Q: The target is Mth938-like domain-containing protein: MIESYSFGSMVIDGKEYTSDLIIYPDHTQDSWWRKEGHRLDIEDIKEILEAKPEVLVVGTGASGLVEIPEETEKHIRSKGIRLIVQKSEEAYKTFNALSKSKKVIGAFHLTC

The starting nanobody, numbered sequentially like the target: EVQLVESGGGLVQAGGSLRLSCVASGITSGLDHMAWYRQPPGNERDWVATIIEDFTAYADSVKGRFTVSRDNAKNTLYLQMNSLEPEDTATYYCWDNDRRIWGQGTLVTVSS

This is the structural model for those sequences.
């Protein structure tokens, strides 16, 4: 469960994270790397797709600067995954709410 | 073609209430992931509230005062705004996330 988010910081189950991250049902991957820092390409989400979540929540940063290309979005939907794209403050609340009843993966950009 | 039309804005005294409506036209499969945003004069568009499936989430600034709801029989999204404050003054926009369309906005002015 995500306890809080602020610019550059997220607290998950009592631990503070300060880099971009992915929350899987059974673990959190810190230091999530993308080829382009403010763009989500298909190559950046291969492990997420292999995990076959019902919902992928993408937090685009405090200012929403991470862009999701149409090609990436269509690819995610082609796998039967519901994609939710929100600024990270909204996104973490959506993640917490949906994770209570669904298999949700959250991918969060923590800064701008 | 889907269009969203907001209504219900106006001038109200601090402490008052308003109910905004967002009517969707041209849809064939109902509304699901919808949100309200607001743009204070001279500022960026800020998130207010989200409804997705049976879940709702609110910005901290409006939690406990605003309630988002959806009536799919009428293809309408609502925002009940209570205990209004001058800082709630903004143009309020309806957002359909699945279709990625905005409404035209409705102006809310809260006087002290």

A: Every structure and effect on binding here is a computational prediction, not a measurement.

Q: What happens to binding if the binder gets Thr50Arg/Ile52Trp?

A: Predicted binding drops sharply. In the parent sequence, CDR2's Thr50 hydrogen-bonds to target Glu90, and Ile52 rests against target Arg82 and Ile84. Both replacements are much larger and may crowd the interface, but the mutant has no reliable pose to confirm that.

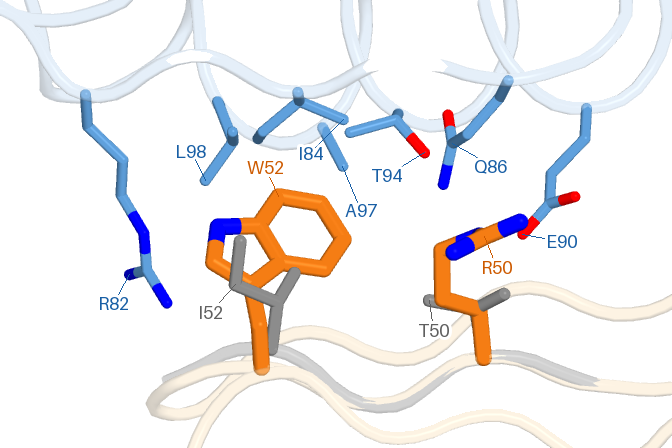
Thr50Arg/Ile52Trp overlaid on the parent pose near target Arg82, Ile84 and Glu90, with old side chains gray, new ones orange and target residues blue. The close-ups each come from a single predicted structure, whose polar contacts are dashed; some don't hold up in repeat predictions, and the text doesn't count them.

Q: Does binding get better or worse with Thr50Asn/Tyr58Leu?

A: Worse, most likely. Asn50 hydrogen-bonds to target Thr94 instead of Glu90. Tyr58's backbone hydrogen bond to target Lys93 gives way to a glancing contact from Leu58. Binder Ala57 now leans on Lys93, apparently without compensating.

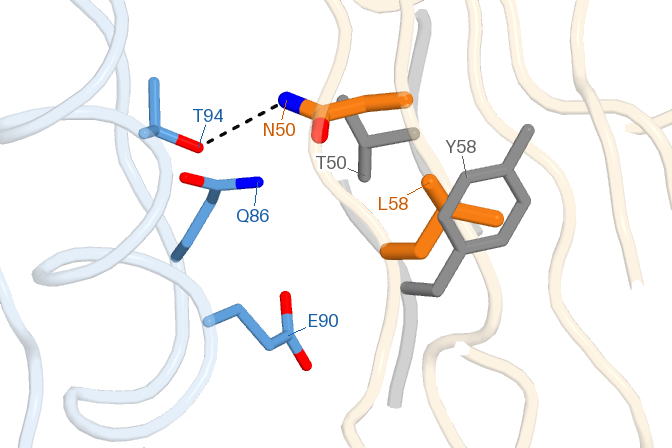
Thr50Asn/Tyr58Leu with target Gln86, Glu90 and Thr94.

Q: How would Ile52Pro/Tyr58Gly fare against the parent sequence?

A: Likely far worse, with no trustworthy pose. Proline constrains the backbone and glycine loosens it, so either could distort CDR2, which holds target Arg82 and Ile84 through Ile52, and target Lys93 through Tyr58.

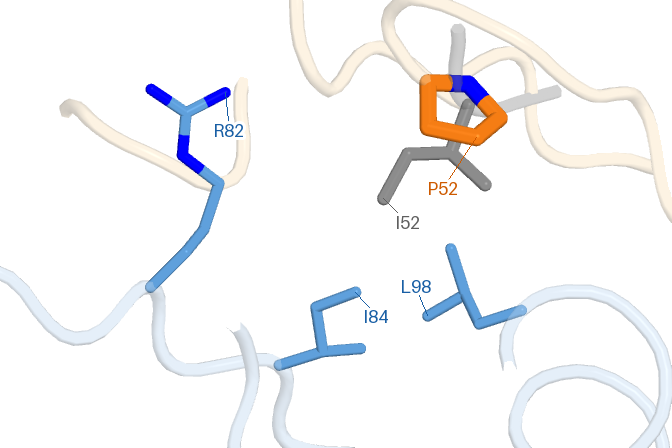
Ile52Pro with target Arg82, Ile84 and Leu98.

Q: Would Asp32Glu/Ala59Asp/Arg100Tyr beat the parent sequence?

A: Probably not; it should fall far short, and its placement is uncertain. CDR1's Asp32 normally forms a salt bridge with target Arg82, and CDR3's Arg100 with target Glu73. Glutamate lengthens the first side chain, tyrosine removes the second's charge, and Asp59 adds charge where alanine only grazes target Lys93. Any could contribute.

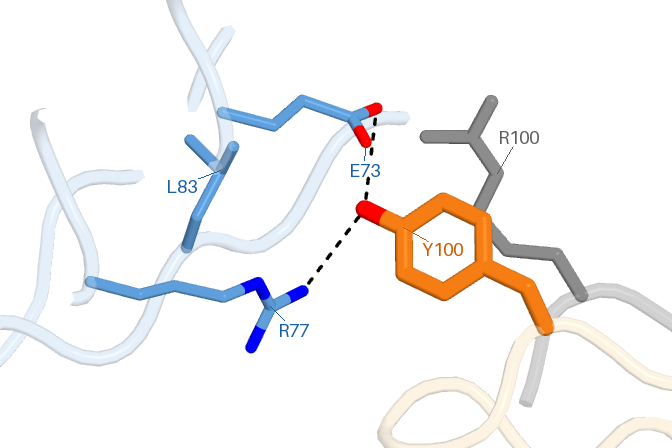
Arg100Tyr with target Glu73, Arg77 and Leu83.

Q: Is Asp32Asn/Arg100Gln affinity-enhancing, affinity-reducing or neutral?

A: Strongly affinity-reducing, by prediction, with no dependable pose. Neutral amides can hydrogen-bond but cannot form salt bridges with target Arg82 and Glu73, suggesting that at least one of these charge pairs matters.

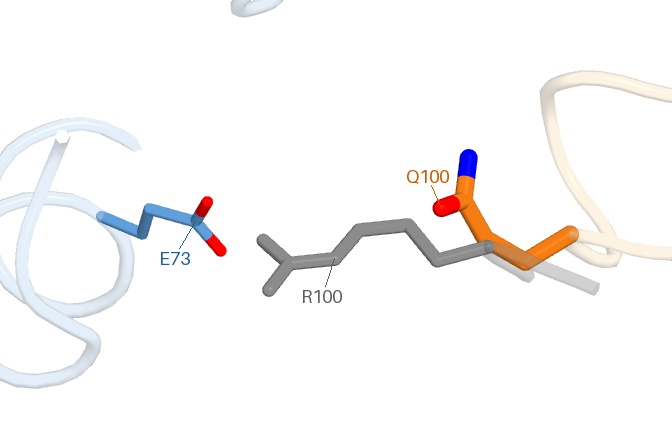
Arg100Gln with target Glu73.

Q: What does Phe55Leu/Ala59Trp do to binding?

A: Binding is predicted to decrease. In CDR2, Phe55 covers Ala97 and Leu98, a hydrophobic patch on a target helix, whereas Leu55 keeps only Leu98. Trp59 lies against target Glu89, perhaps a poor trade for the lost coverage.

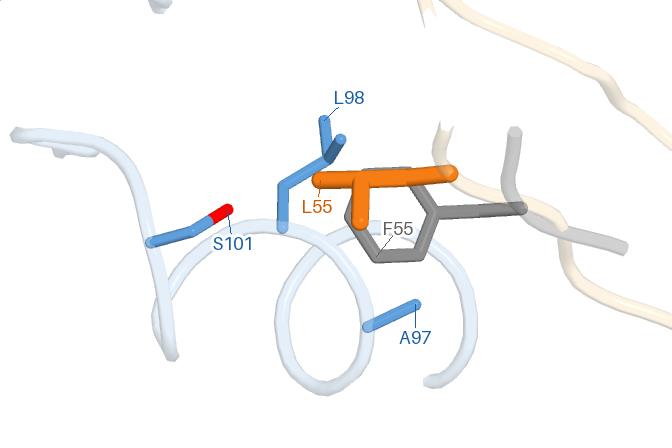
Phe55Leu with target Ala97, Leu98 and Ser101.

Q: Is binding better or worse with Asp32Ala/Thr50Ala/Ile52Pro?

A: Much worse, most likely, and no convincing pose emerges. The alanines remove the groups that bond to target Arg82 and Glu90, while proline replaces the side chain covering target Ile84. Their effects cannot be separated.

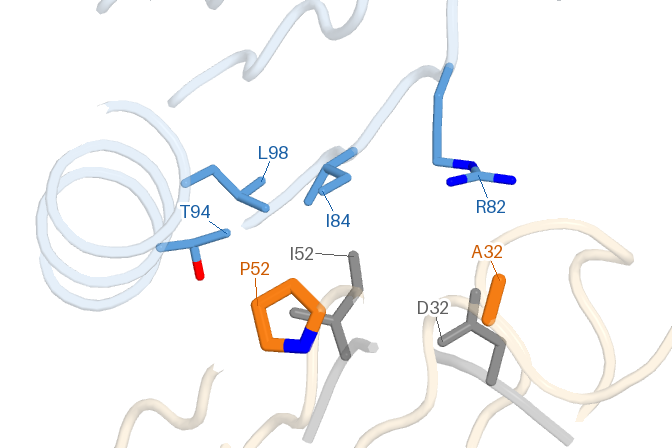
Asp32Ala and Ile52Pro with target Arg82, Ile84 and Leu98.

Q: How would Phe55Ile/Ala59Gly compare with the parent sequence?

A: Likely better, and it becomes the parent sequence. Ile55 keeps both target Ala97 and Leu98, so the patch seems not to need an aromatic ring. Gly59, like alanine, only brushes target Lys93, but binder Ala57 now packs against that lysine, possibly because the loop settles differently.

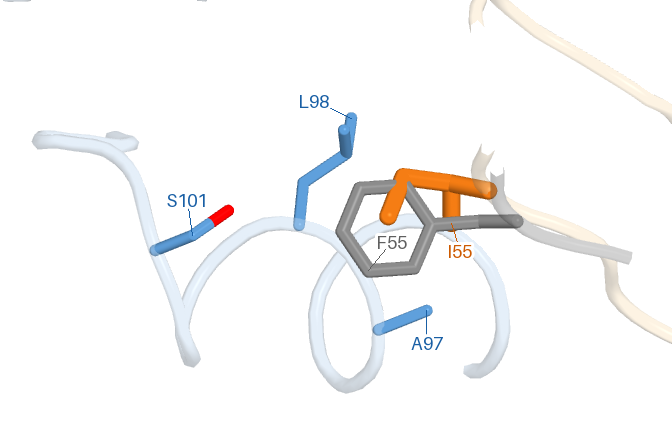
Phe55Ile with target Ala97, Leu98 and Ser101.

Q: Would Asp32Glu/Thr50His/Glu53Val outdo the parent sequence?

A: Probably not; it should trail badly, and its pose is unreliable. Valine cannot keep Glu53's salt bridges to target Arg82 and Lys102, and Glu32 may alter Asp32's pairing with Arg82. Histidine adds bulk where Thr50 now just skims target Gln86.

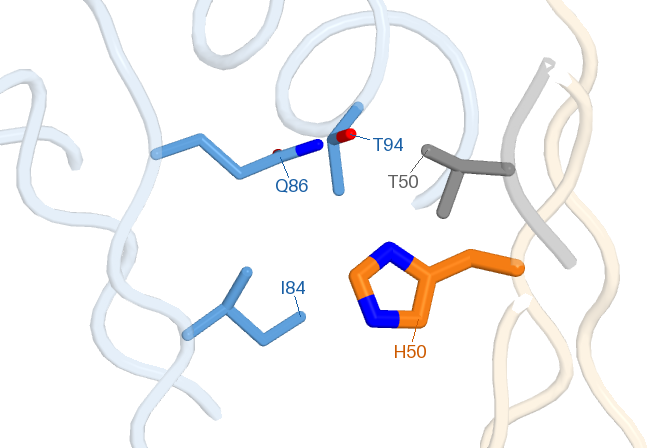
Thr50His with target Ile84, Gln86 and Thr94.

Q: How would you categorise Glu53Tyr/Thr56Leu?

A: As strongly affinity-reducing in the predictions. Tyr53 trades both salt bridges for packing and a hydrogen bond with target Arg82. Position 56 stays marginal to target Ala97. Binder Ile55 gains target Lys102, but Ala57 and Tyr58 lose their hold on target Lys93, suggesting that the loop is displaced.

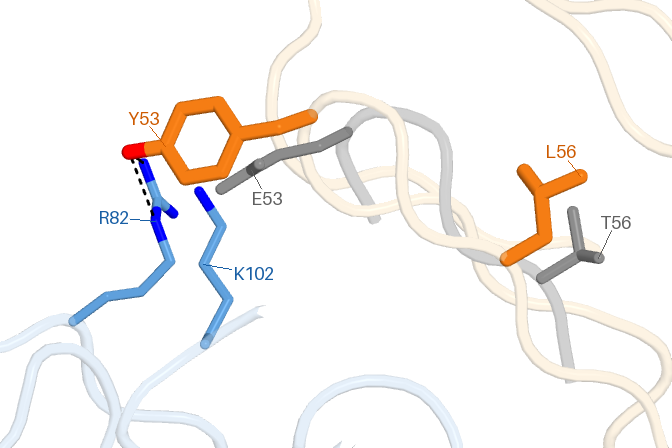
Glu53Tyr/Thr56Leu with target Arg82 and Lys102.

Q: What happens to binding with His33Gly/Ile52Arg?

A: Predicted binding falls steeply, leaving no credible pose. Glycine removes CDR1's light contact with target Arg82, Ile84 and Gln86. Arg52 replaces hydrophobic packing on Ile84 with a positive charge near Arg82, plausibly a mismatch.

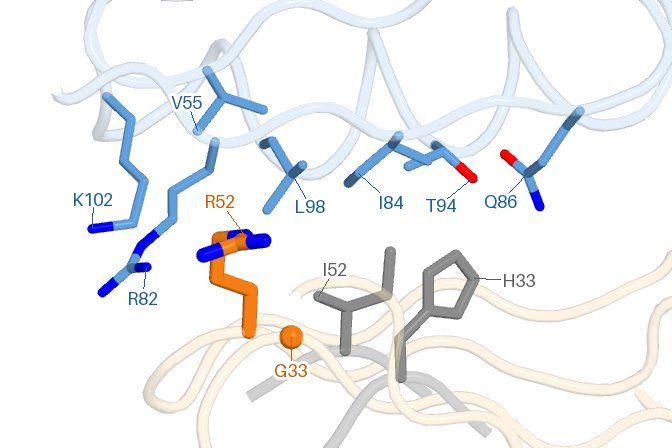
His33Gly/Ile52Arg with target Arg82, Ile84 and Gln86.

Q: With Ala57Leu/Arg100Lys, does the binder hold the target more tightly or less?

A: More tightly, the predictions suggest, so both mutations carry forward. Leu57 extends alanine's packing from target Lys93 to Thr94, which may explain the gain. Lys100 keeps the salt bridge to target Glu73, though near the like-charged target Arg77. Binder His33 gains a hydrogen bond to target Gln86 and Ile52 regains target Arg82, while Ile55 loses target Leu98.

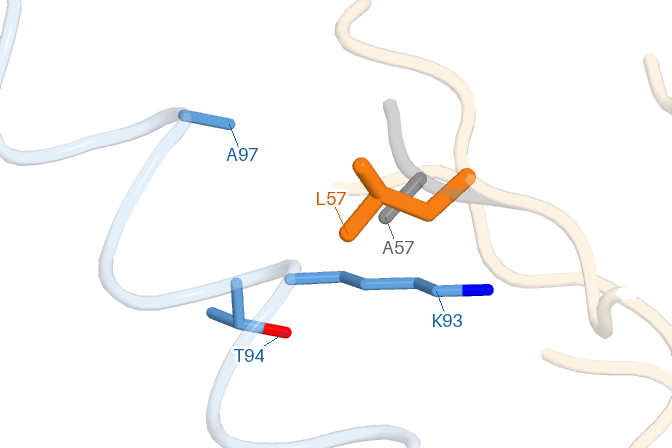
Ala57Leu with target Lys93, Thr94 and Ala97.

Q: How would Ala35Leu/Leu57Thr/Gly59Lys fare against the parent sequence?

A: Likely far worse. The smaller Thr57 keeps target Lys93 but loses Thr94, while Leu35 in CDR1 and Lys59 make only faint contacts. Hydrogen bonds from binder His33 to target Gln86 and binder Thr50 to target Glu90 vanish, perhaps because Leu35 crowds its neighbours.

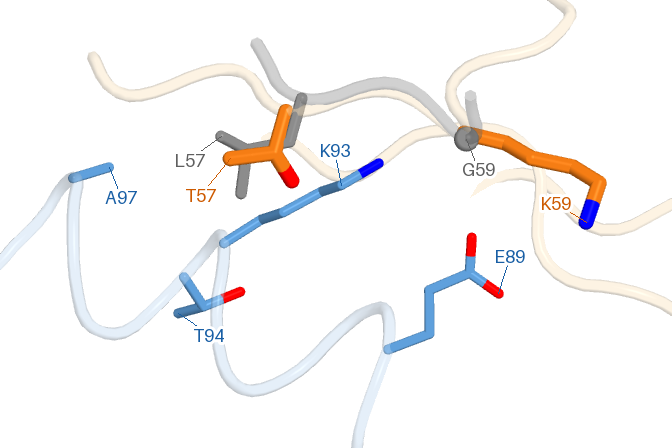
Leu57Thr/Gly59Lys with target Glu89, Lys93 and Thr94.

Q: Would Ala35Pro/Thr50Val beat the parent sequence?

A: Probably not; it should fall short. Valine resembles threonine but lacks the hydroxyl for bonding to target Glu90, and neither new residue makes a lasting contact. Framework Trp47 also loses its hydrogen bond to Glu90, and binder His33 its bond to target Gln86. Proline may share responsibility.

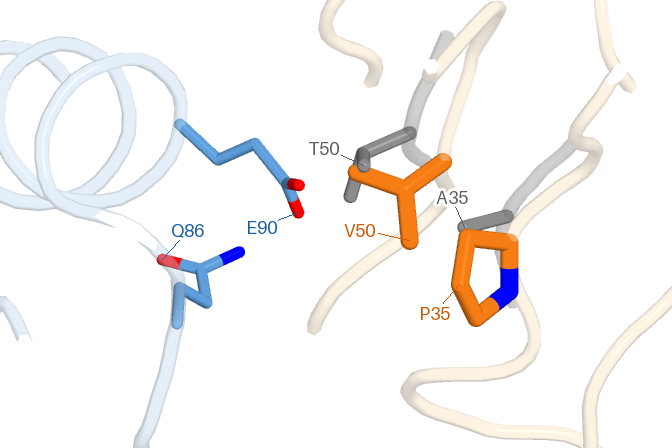
Ala35Pro/Thr50Val with target Gln86 and Glu90.

Q: Which affinity category fits Ile52Phe/Leu57Arg?

A: Strongly affinity-reducing, as modelled, with no settled pose. Phenylalanine may be too bulky where Ile52 meets target Arg82, and arginine brings positive charge where Leu57 packs against target Lys93 and Thr94.

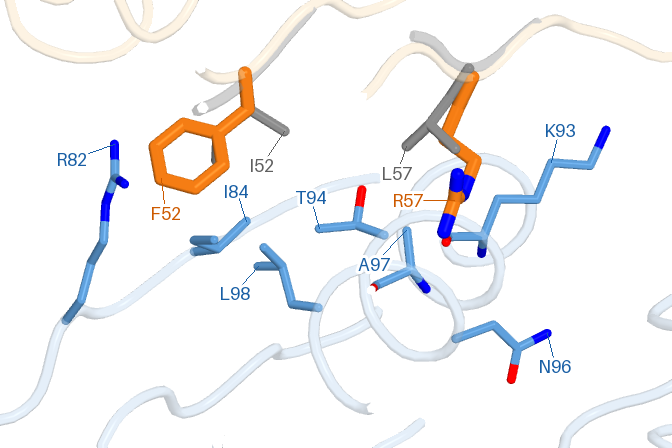
Ile52Phe/Leu57Arg overlaid on the parent pose near target Arg82, Ile84, Lys93 and Thr94.

Q: What does Glu53Thr/Leu57Ile/Gly59His do to binding?

A: Predicted binding increases, making this the parent sequence. Ile57 adds target Glu90 to its packing on Lys93 and Thr94, His59 gains a hydrogen bond to target Glu89, and binder Ile55 recovers target Leu98. These helix contacts seem to outweigh the losses: Thr53 swaps two salt bridges for a hydrogen bond to target Arg82, and binder His33, Tyr37 and Ile52 lose their interactions with target Gln86, Glu90 and Arg82, respectively.

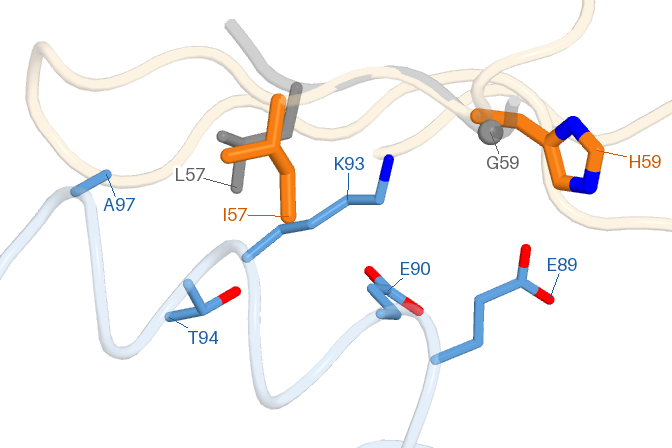
Leu57Ile/Gly59His with target Glu89, Glu90, Lys93 and Thr94.

Q: Is binding better or worse with Ile55Pro/Ile57Tyr?

A: Far worse, most likely, and the pose is doubtful. These isoleucines cover the target helix from Glu90 to Leu98. Proline may bend the loop, and tyrosine may be too large to lie in isoleucine's place.

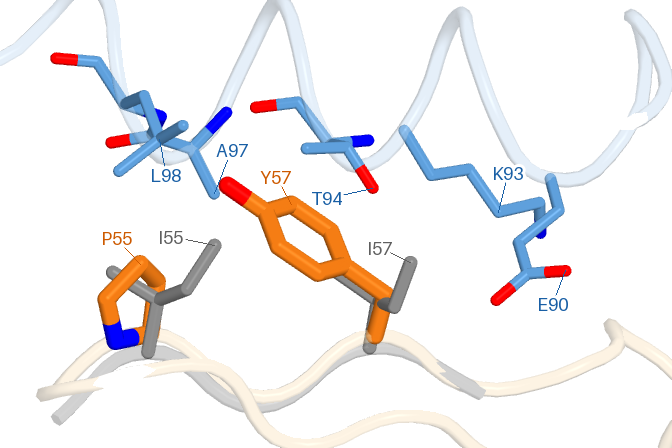
Ile55Pro/Ile57Tyr overlaid on the parent pose near target Glu90, Lys93, Ala97 and Leu98.

Q: How would Ile52Ser/His59Tyr compare with the parent sequence?

A: Likely far worse. Small, polar Ser52 gives up packing on target Ile84, and Tyr59 loses the hydrogen bond to target Glu89. The binder shifts, breaking hydrogen bonds from its Trp47 and Thr50 to target Glu90 and from its Thr53 to target Arg82. New contacts, including a salt bridge from framework Glu44 to target Lys87, apparently cannot compensate.

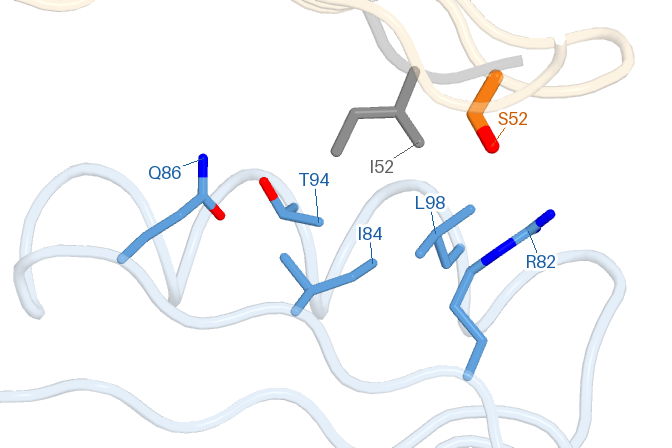
Ile52Ser with target Arg82, Ile84 and Leu98.

Q: Which design is best overall?

A: The one carrying Glu53Thr/Phe55Ile/Ala57Ile/Ala59His/Arg100Lys, predicted to bind far better than the start, with a confidently modelled interface: EVQLVESGGGLVQAGGSLRLSCVASGITSGLDHMAWYRQPPGNERDWVATIITDITIYHDSVKGRFTVSRDNAKNTLYLQMNSLEPEDTATYYCWDNDRKIWGQGTLVTVSS

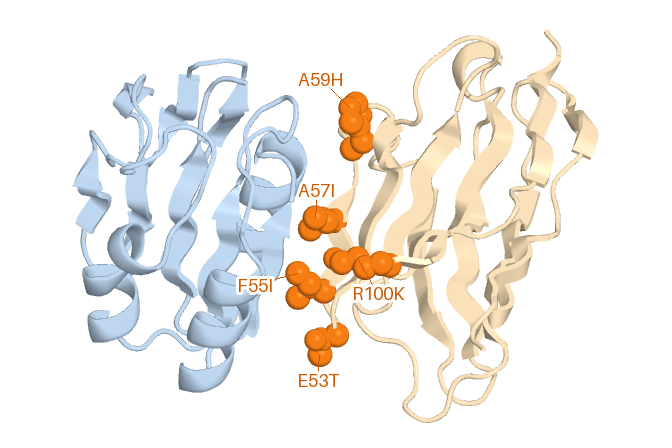
The final complex, target pale blue and binder pale orange, with changed side chains as orange spheres.

Q: What does this target want from a binder?

A: The predictions favor a CDR2 that spans the target's helix and neighbouring strand with medium-sized hydrophobic side chains: Ile52 on target Ile84, Ile55 on target Ala97 and Leu98, and Ile57 on target Glu90, Lys93 and Thr94.

Around these they favor polar partners: binder Asp32 and Thr53 for target Arg82, binder Trp47 and Thr50 for target Glu90, binder His59 for target Glu89, and the binder's Tyr58 backbone and Asp60 for target Lys93. Position 100 stays positive in every improved mutant, though it is not among the final design's main contacts.

They disfavor prolines in CDR2, large aromatics or arginine at binder positions 52 and 57, and replacing Asp32, Thr50 or Ile52. Because every mutant combines mutations, these preferences are inferences rather than isolated effects.